# Mutations in a minibinder against an acyl carrier protein

The site on this acyl carrier protein posed a mixed chemical problem: exposed hydrophobic side chains lay among acidic ones, so a binder had to cover a greasy patch while accommodating the negative charge around it. The starting design, a 94-residue minibinder, met this surface with its first and second helices.

Target sequence: MLRVAPRAAVVLAASHRCYADHSESATRSGQYLLNKDDVLTRVLEVVKNFEKVDAAKVTPESHFINDLGLDSLDVVEVVMALEQEFILDIPDHDAEKIQSIQDAVEYIAQNPMSK

Starting binder: SAEEAYRAEMQANNRMSELIGVQMRALIRNIREAQAAGDRAAVREYQNQFDVFYRRARVFFDDFAAAVQLPADRRQLEEYVREFERLYREYRGL

This is the structural model for those sequences.
Amino acid sequence: MLRVAPRAAVVLAASHRCYADHSESATRSGQYLLNKDDVLTRVLEVVKNFEKVDAAKVTPESHFINDLGLDSLDVVEVVMALEQEFILDIPDHDAEKIQSIQDAVEYIAQNPMSK
Amino acid sequence: SAEEAYRAEMQANNRMSELIGVQMRALIRNIREAQAAGDRAAVREYQNQFDVFYRRARVFFDDFAAAVQLPADRRQLEEYVREFERLYREYRGL
Repeated sequence: MLRVAPRAAVVLAASHRCYADHSESATRSGQYLLNKDDVLTRVLEVVKNFEKVDAAKVTPESHFINDLGLDSLDVVEVVMALEQEFILDIPDHDAEKIQSIQDAVEYIAQNPMSK
Repeated sequence: SAEEAYRAEMQANNRMSELIGVQMRALIRNIREAQAAGDRAAVREYQNQFDVFYRRARVFFDDFAAAVQLPADRRQLEEYVREFERLYREYRGL
């Protein structure tokens, strides 16, 4: 029997350096919201760390399935990795709508619970 | 610690199981909508996505089952697997 650890759990255990880094600036009027450019950078890094993803093909507009070649389970893994990166519980209705880098950034940046 | 690592793995597996259900329900909804619209190409595309997803999700649940050490976690896994199998039967009935 082949045993494969859940990929999302293994990835997060190995790559938590982002939480150690000091964020220097919050220039938005709502100081409890993350900077959208910082969100984009962090989302890109999460997605680029997936084994299947060619990091050179990742853009702020990349569609997970159509542009990056992920399948529907890979998208589930991406959403879960984003939840762990930003310390979020994404409601089911919103999670199903996240299909691209842009979708993720828009949701996360407007969510006041994002960390 | 080994206890902390185990708990973290179970929490991650639980969340993955929940999101698998979300995606299965979304695919089933997409198939129903495509059928209602008479869009046979879309039906085939979503069915292909579902079939690939189902096979990969089965592997995940087998791995989750192998990792479970405590009875409470096994009961939770069994609930996830029951819903997963129910959704597959719903898909097969389309």

All structures and binding outcomes here were computed by a model, and none was measured. Each variant was made from, and compared with, the best design up to that point, called the parent sequence.

## 1. Q49E

In this model, Q49E appeared to leave the binder better at binding the target. On the second helix, Q49 had only grazed target S72, whereas the glutamate packed against it and formed a hydrogen bond, plausibly because a carboxylate is a good acceptor for a hydroxyl. Binder R56 also no longer sat near the like charge of target R7. The mutation was carried forward.

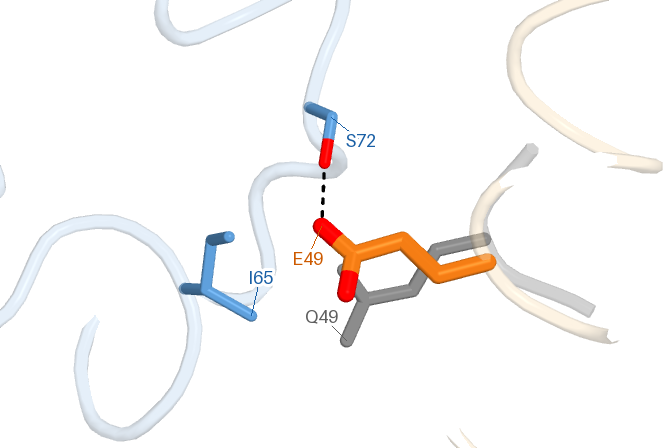
Q49E is shown near target I65 and S72, with the old side chain in gray, the new one in orange and target residues in blue. In every panel, a dashed line is a polar contact in that particular model; some don't hold up in repeat predictions, and the text doesn't count them.

## 2. R15Y and R25Y

R15Y with R25Y likely made the binder far looser, and the model could not place it reliably. On the first helix, R15 had packed on target M80, formed salt bridges with E83 and D92, and hydrogen-bonded to the I90 backbone. Binder R25 had merely brushed D92. Losing the R15 network was the likelier cause, though the pair left that unresolved.

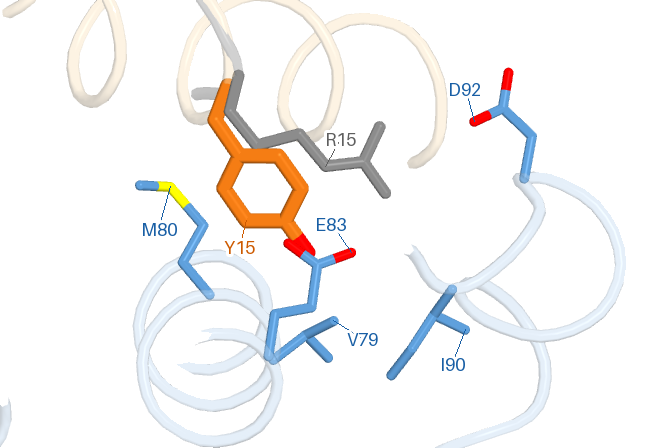
R15Y is overlaid on the earlier pose, beside target V79, M80, E83, I90 and D92.

## 3. N13Q and R56G

The variant bearing N13Q and R56G was predicted to fall far short of the parent sequence. Position 13 made no lasting contact before or after. On the second helix, R56 had packed on target D71 and L73 and formed salt bridges with D71 and D74, despite lying near target K52. Glycine kept only a faint touch on L73 and may also have weakened the helix.

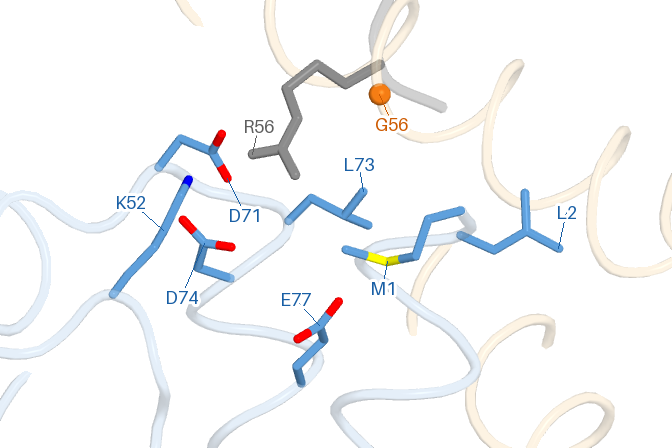
R56G is shown with target K52, D71, L73 and D74.

## 4. R56I and V59A

R56I with V59A appeared, in the model, to leave binding much worse. Isoleucine still packed on target L73 but could not pair with the aspartates, and position 59 stayed off the interface. The first helix's contacts shifted too: it gained target V79 and A95, while binder M16 lost E77, I20 lost L73, and E18 neared the like-charged D92. Hydrophobic packing at 56 seemed a poor substitute for charge.

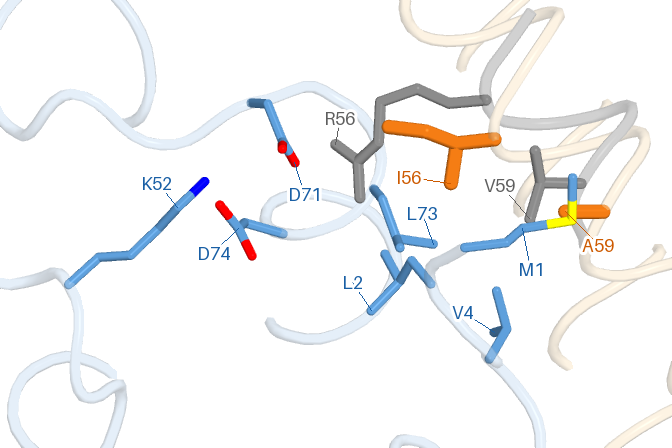
R56I and V59A are shown with target K52, D71, L73 and D74.

## 5. R56M

R56M alone likely made the binder far looser, with no dependable docking position. Methionine is long and flexible like arginine, but neutral. Together with the glycine and isoleucine variants, this suggested that the salt bridges to target D71 and D74 were central to the arginine's role.

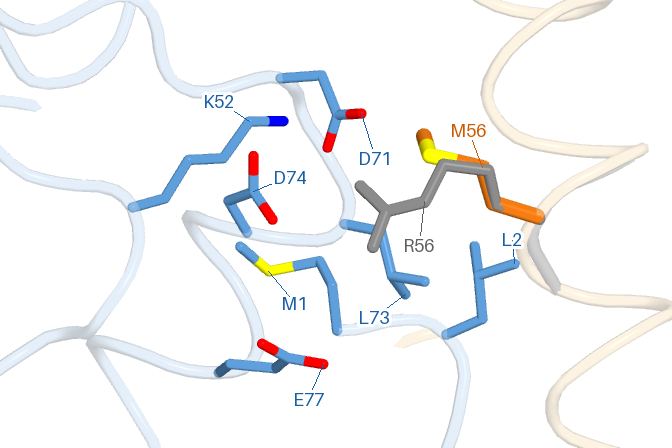
R56M is overlaid on the earlier pose, near target D71, L73 and D74.

## 6. L19I

The L19I variant badly underperformed the parent sequence in the prediction, and its placement was uncertain. On the first helix, L19 had rested on target V76 and M80. Isoleucine is equally large and hydrophobic but branches nearer the backbone, so this patch probably depended on side-chain shape.

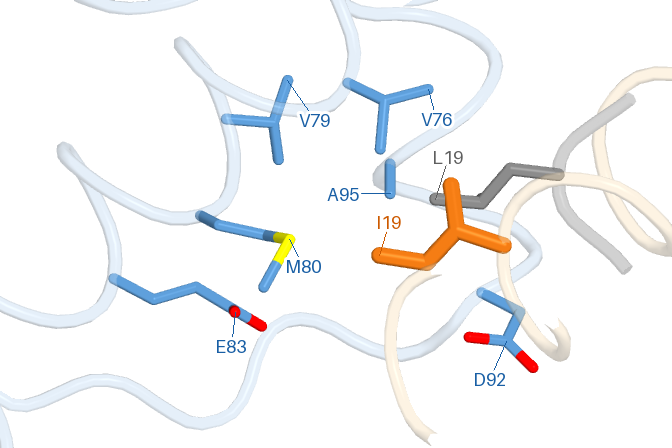
L19I is shown with target V76, V79 and M80.

## 7. R15G

In this model, R15G left the binder much worse at binding, without a credible complex. Glycine offered nothing to cover target M80 or engage E83, D92 and the I90 backbone. This isolated position 15 as sensitive, although added helix flexibility could have contributed.

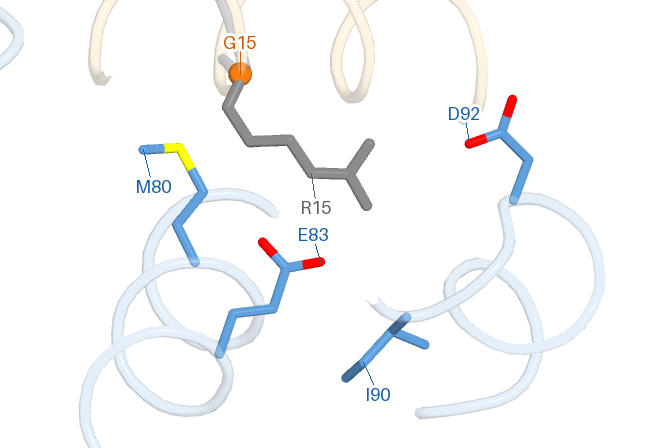
R15G is overlaid on the earlier pose, beside target M80, E83, I90 and D92.

## 8. I20Y and V22R

I20Y with V22R likely loosened binding greatly, and no trustworthy pose emerged. On the first helix, I20 had packed on target L73 and V22 on target D92. Arginine might have been expected to suit that aspartate, but both replacements were bulkier, and either could have crowded the interface.

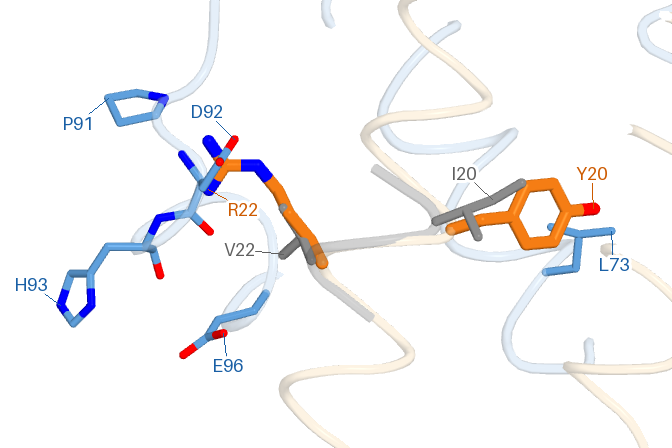
V22R and I20Y are overlaid on the earlier pose, near target L73, D92 and E96.

## 9. Q23Y

The binder bearing Q23Y was predicted to perform like the parent sequence. On the first helix, glutamine had packed on target S72. Tyrosine instead reached V75, V76, A95 and E96 and hydrogen-bonded to the A95 backbone, while binder A26 gained contact with E96. There was apparently room for a ring, but the broader contact brought no clear benefit, and Q23 stayed.

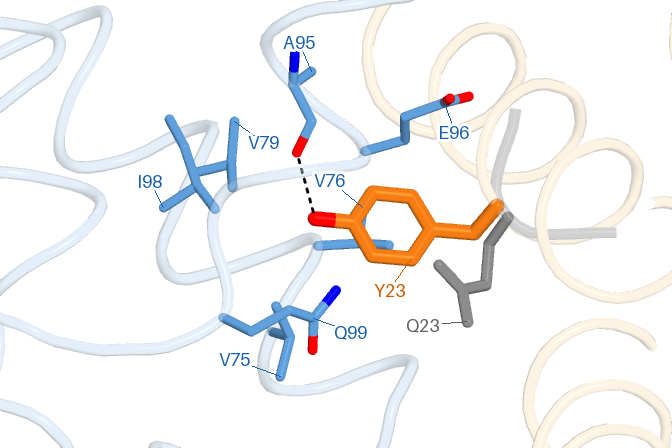
Q23Y is shown with target V75, V76, A95 and E96.

## 10. R15F

R15F appeared to leave modelled binding far worse, and the binder's position was unresolved. Phenylalanine could in principle cover target M80, but it had neither charge for E83 and D92 nor a donor for the I90 backbone. Bulk alone seemed insufficient.

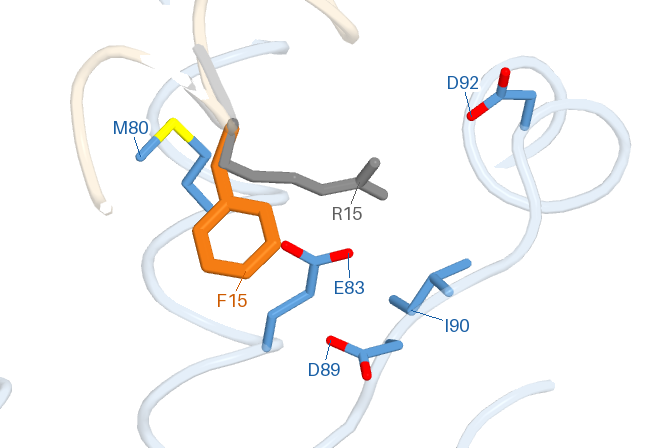
R15F is overlaid on the earlier pose, beside target M80, E83, I90 and D92.

## 11. F53H

F53H likely made the binder tighter than the parent sequence. On the second helix, phenylalanine had packed on target S72, L73 and V76. Histidine gave up V76, kept the others and hydrogen-bonded to S72, so a smaller, polar ring may have suited this edge of the patch.

Binder E49 lost its own hydrogen bond to S72, and Q23 its packing there, while L19 gained target V79 and V52 gained target D71. The mutation joined Q49E in the parent sequence.

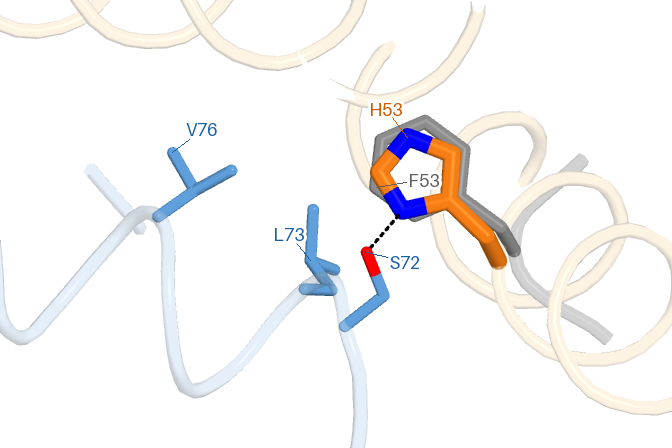
F53H is shown with target S72, L73 and V76.

## 12. E9R

The E9R variant performed like the parent sequence in the model. Neither side chain at this first-helix position held a contact with the target, which probably explained why reversing the charge mattered so little. It was not adopted.

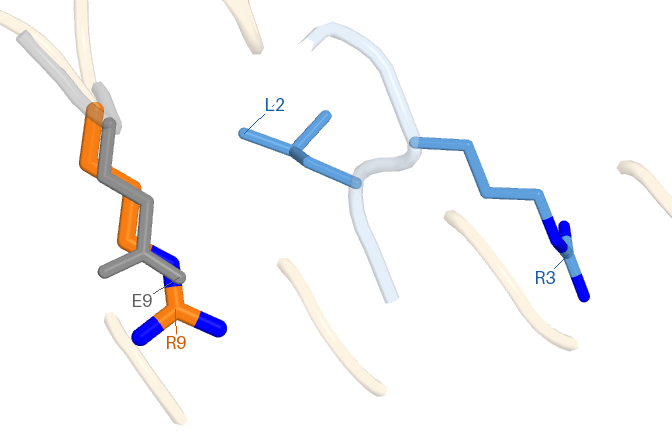
E9R is shown with target L2 and R3.

## 13. V22W and Q23E

In this model, V22W with Q23E left binding much worse and gave no convincing complex. Binder V22 had packed on target D92 and E96, while Q23 now hydrogen-bonded to target S72 and packed on V76. Tryptophan may have been too large, or glutamate unwelcome on an acidic surface; the two could not be separated.

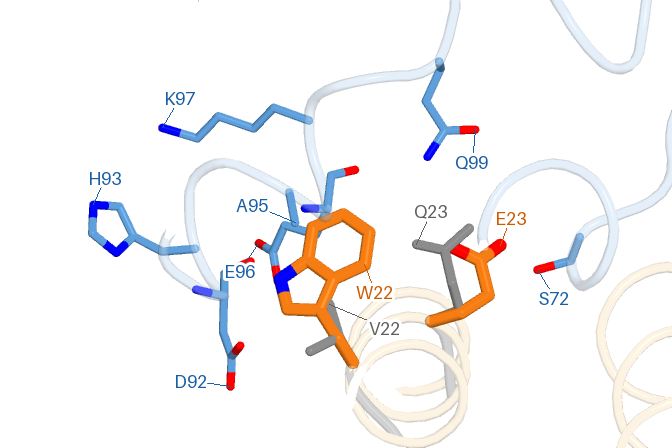
Q23E and V22W are overlaid on the earlier pose, near target S72, D92 and E96.

## 14. M16F and R29E

M16F with R29E, both on the first helix, likely made the binder neither tighter nor looser. Phenylalanine kept methionine's packing on target L73, V76, E77 and M80, while R29E removed a salt bridge to target E96. Binder Q23 gained target V75, and E49 gained target I65. The lost bridge was either dispensable or offset, and neither mutation was kept.

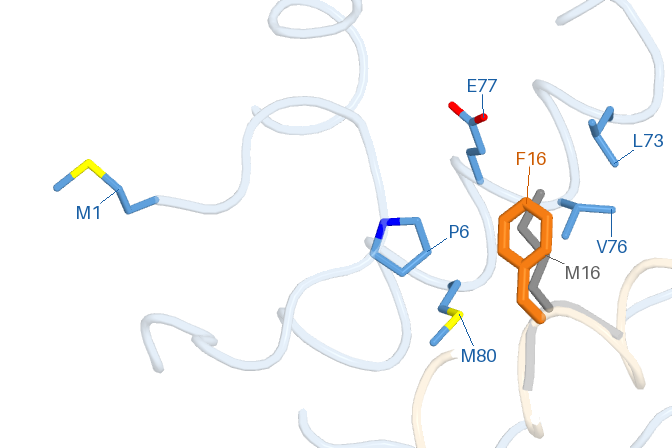
M16F is shown with target L73, V76, E77 and M80.

## 15. R15H

The R15H variant was computed to lag far behind the parent sequence, with no reliable placement. Histidine can donate hydrogen bonds, but it is shorter than arginine and mostly neutral. Like the other replacements here, it probably could not span target E83, D92 and the I90 backbone.

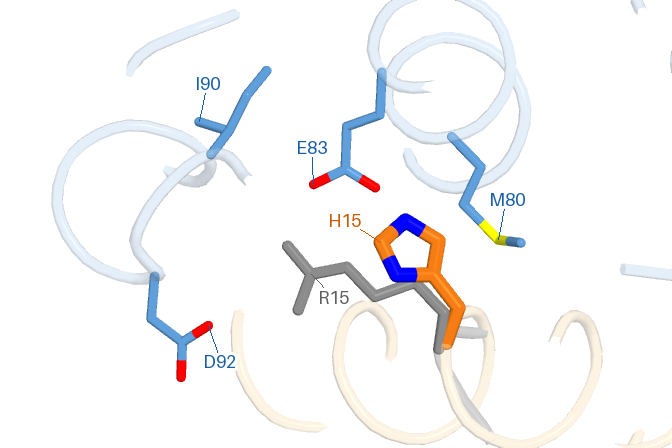
R15H is overlaid on the earlier pose, beside target M80, E83, I90 and D92.

## 16. L19M and R25A

L19M with R25A appeared to leave predicted binding much worse. Methionine retained target V76 and V79 but lost leucine's contact with M80. Alanine removed a salt bridge that binder R25 had by now formed with target D92. Either loss could have mattered, though the result agreed with the shape sensitivity suggested by L19I.

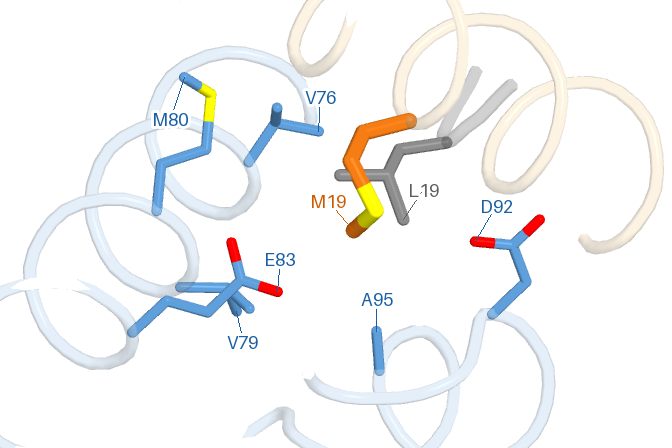
L19M is shown with target V76, V79 and M80.

## 17. M16K and E45A

M16K with E45A likely made the binder tighter. Lysine gave up methionine's contact with target V76, still packed on L73, E77 and M80, and added a salt bridge to E77. A hydrocarbon stem with a charged tip plausibly suited this boundary between greasy and acidic surface. Position 45, on the second helix, had no persistent contact either way, but removing its negative charge could also have helped. Both mutations were kept.

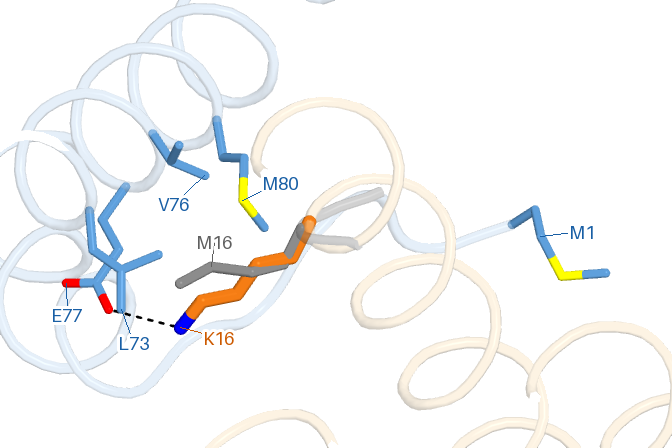
M16K is shown with target L73, V76, E77 and M80.

## What the predictions favored

The best design carried M16K, E45A, Q49E and F53H. It was predicted to bind far better than the starting design, with a confidently modelled interface.

Final binder: SAEEAYRAEMQANNRKSELIGVQMRALIRNIREAQAAGDRAAVRAYQNEFDVHYRRARVFFDDFAAAVQLPADRRQLEEYVREFERLYREYRGL

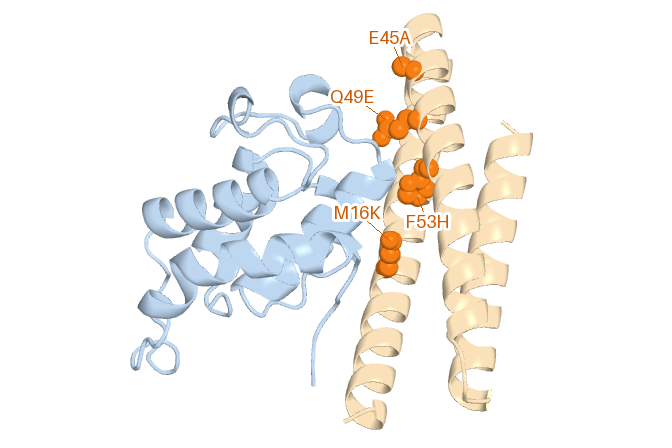
The final complex is shown with the target in pale blue, the binder in pale orange and the changed side chains as orange spheres.

The predictions favored arginines at binder positions 15 and 56, the first engaging target E83, D92 and the I90 backbone, the second D71 and D74. Between them, binder position 19 favored leucine against target V76, V79 and M80, with I20 covering target L73.

Around target S72, the model preferred polar partners: histidine at binder 53, which in the final complex also hydrogen-bonded to the L73 backbone, and glutamate at 49, which by then only packed on the serine. Lysine at binder 16 appeared to suit target E77, though it was tested only alongside E45A.

The changes to avoid were replacing either anchoring arginine with a neutral side chain and reshaping L19. Bulky residues at binder 22 were also suspect, on the weaker evidence of paired mutations.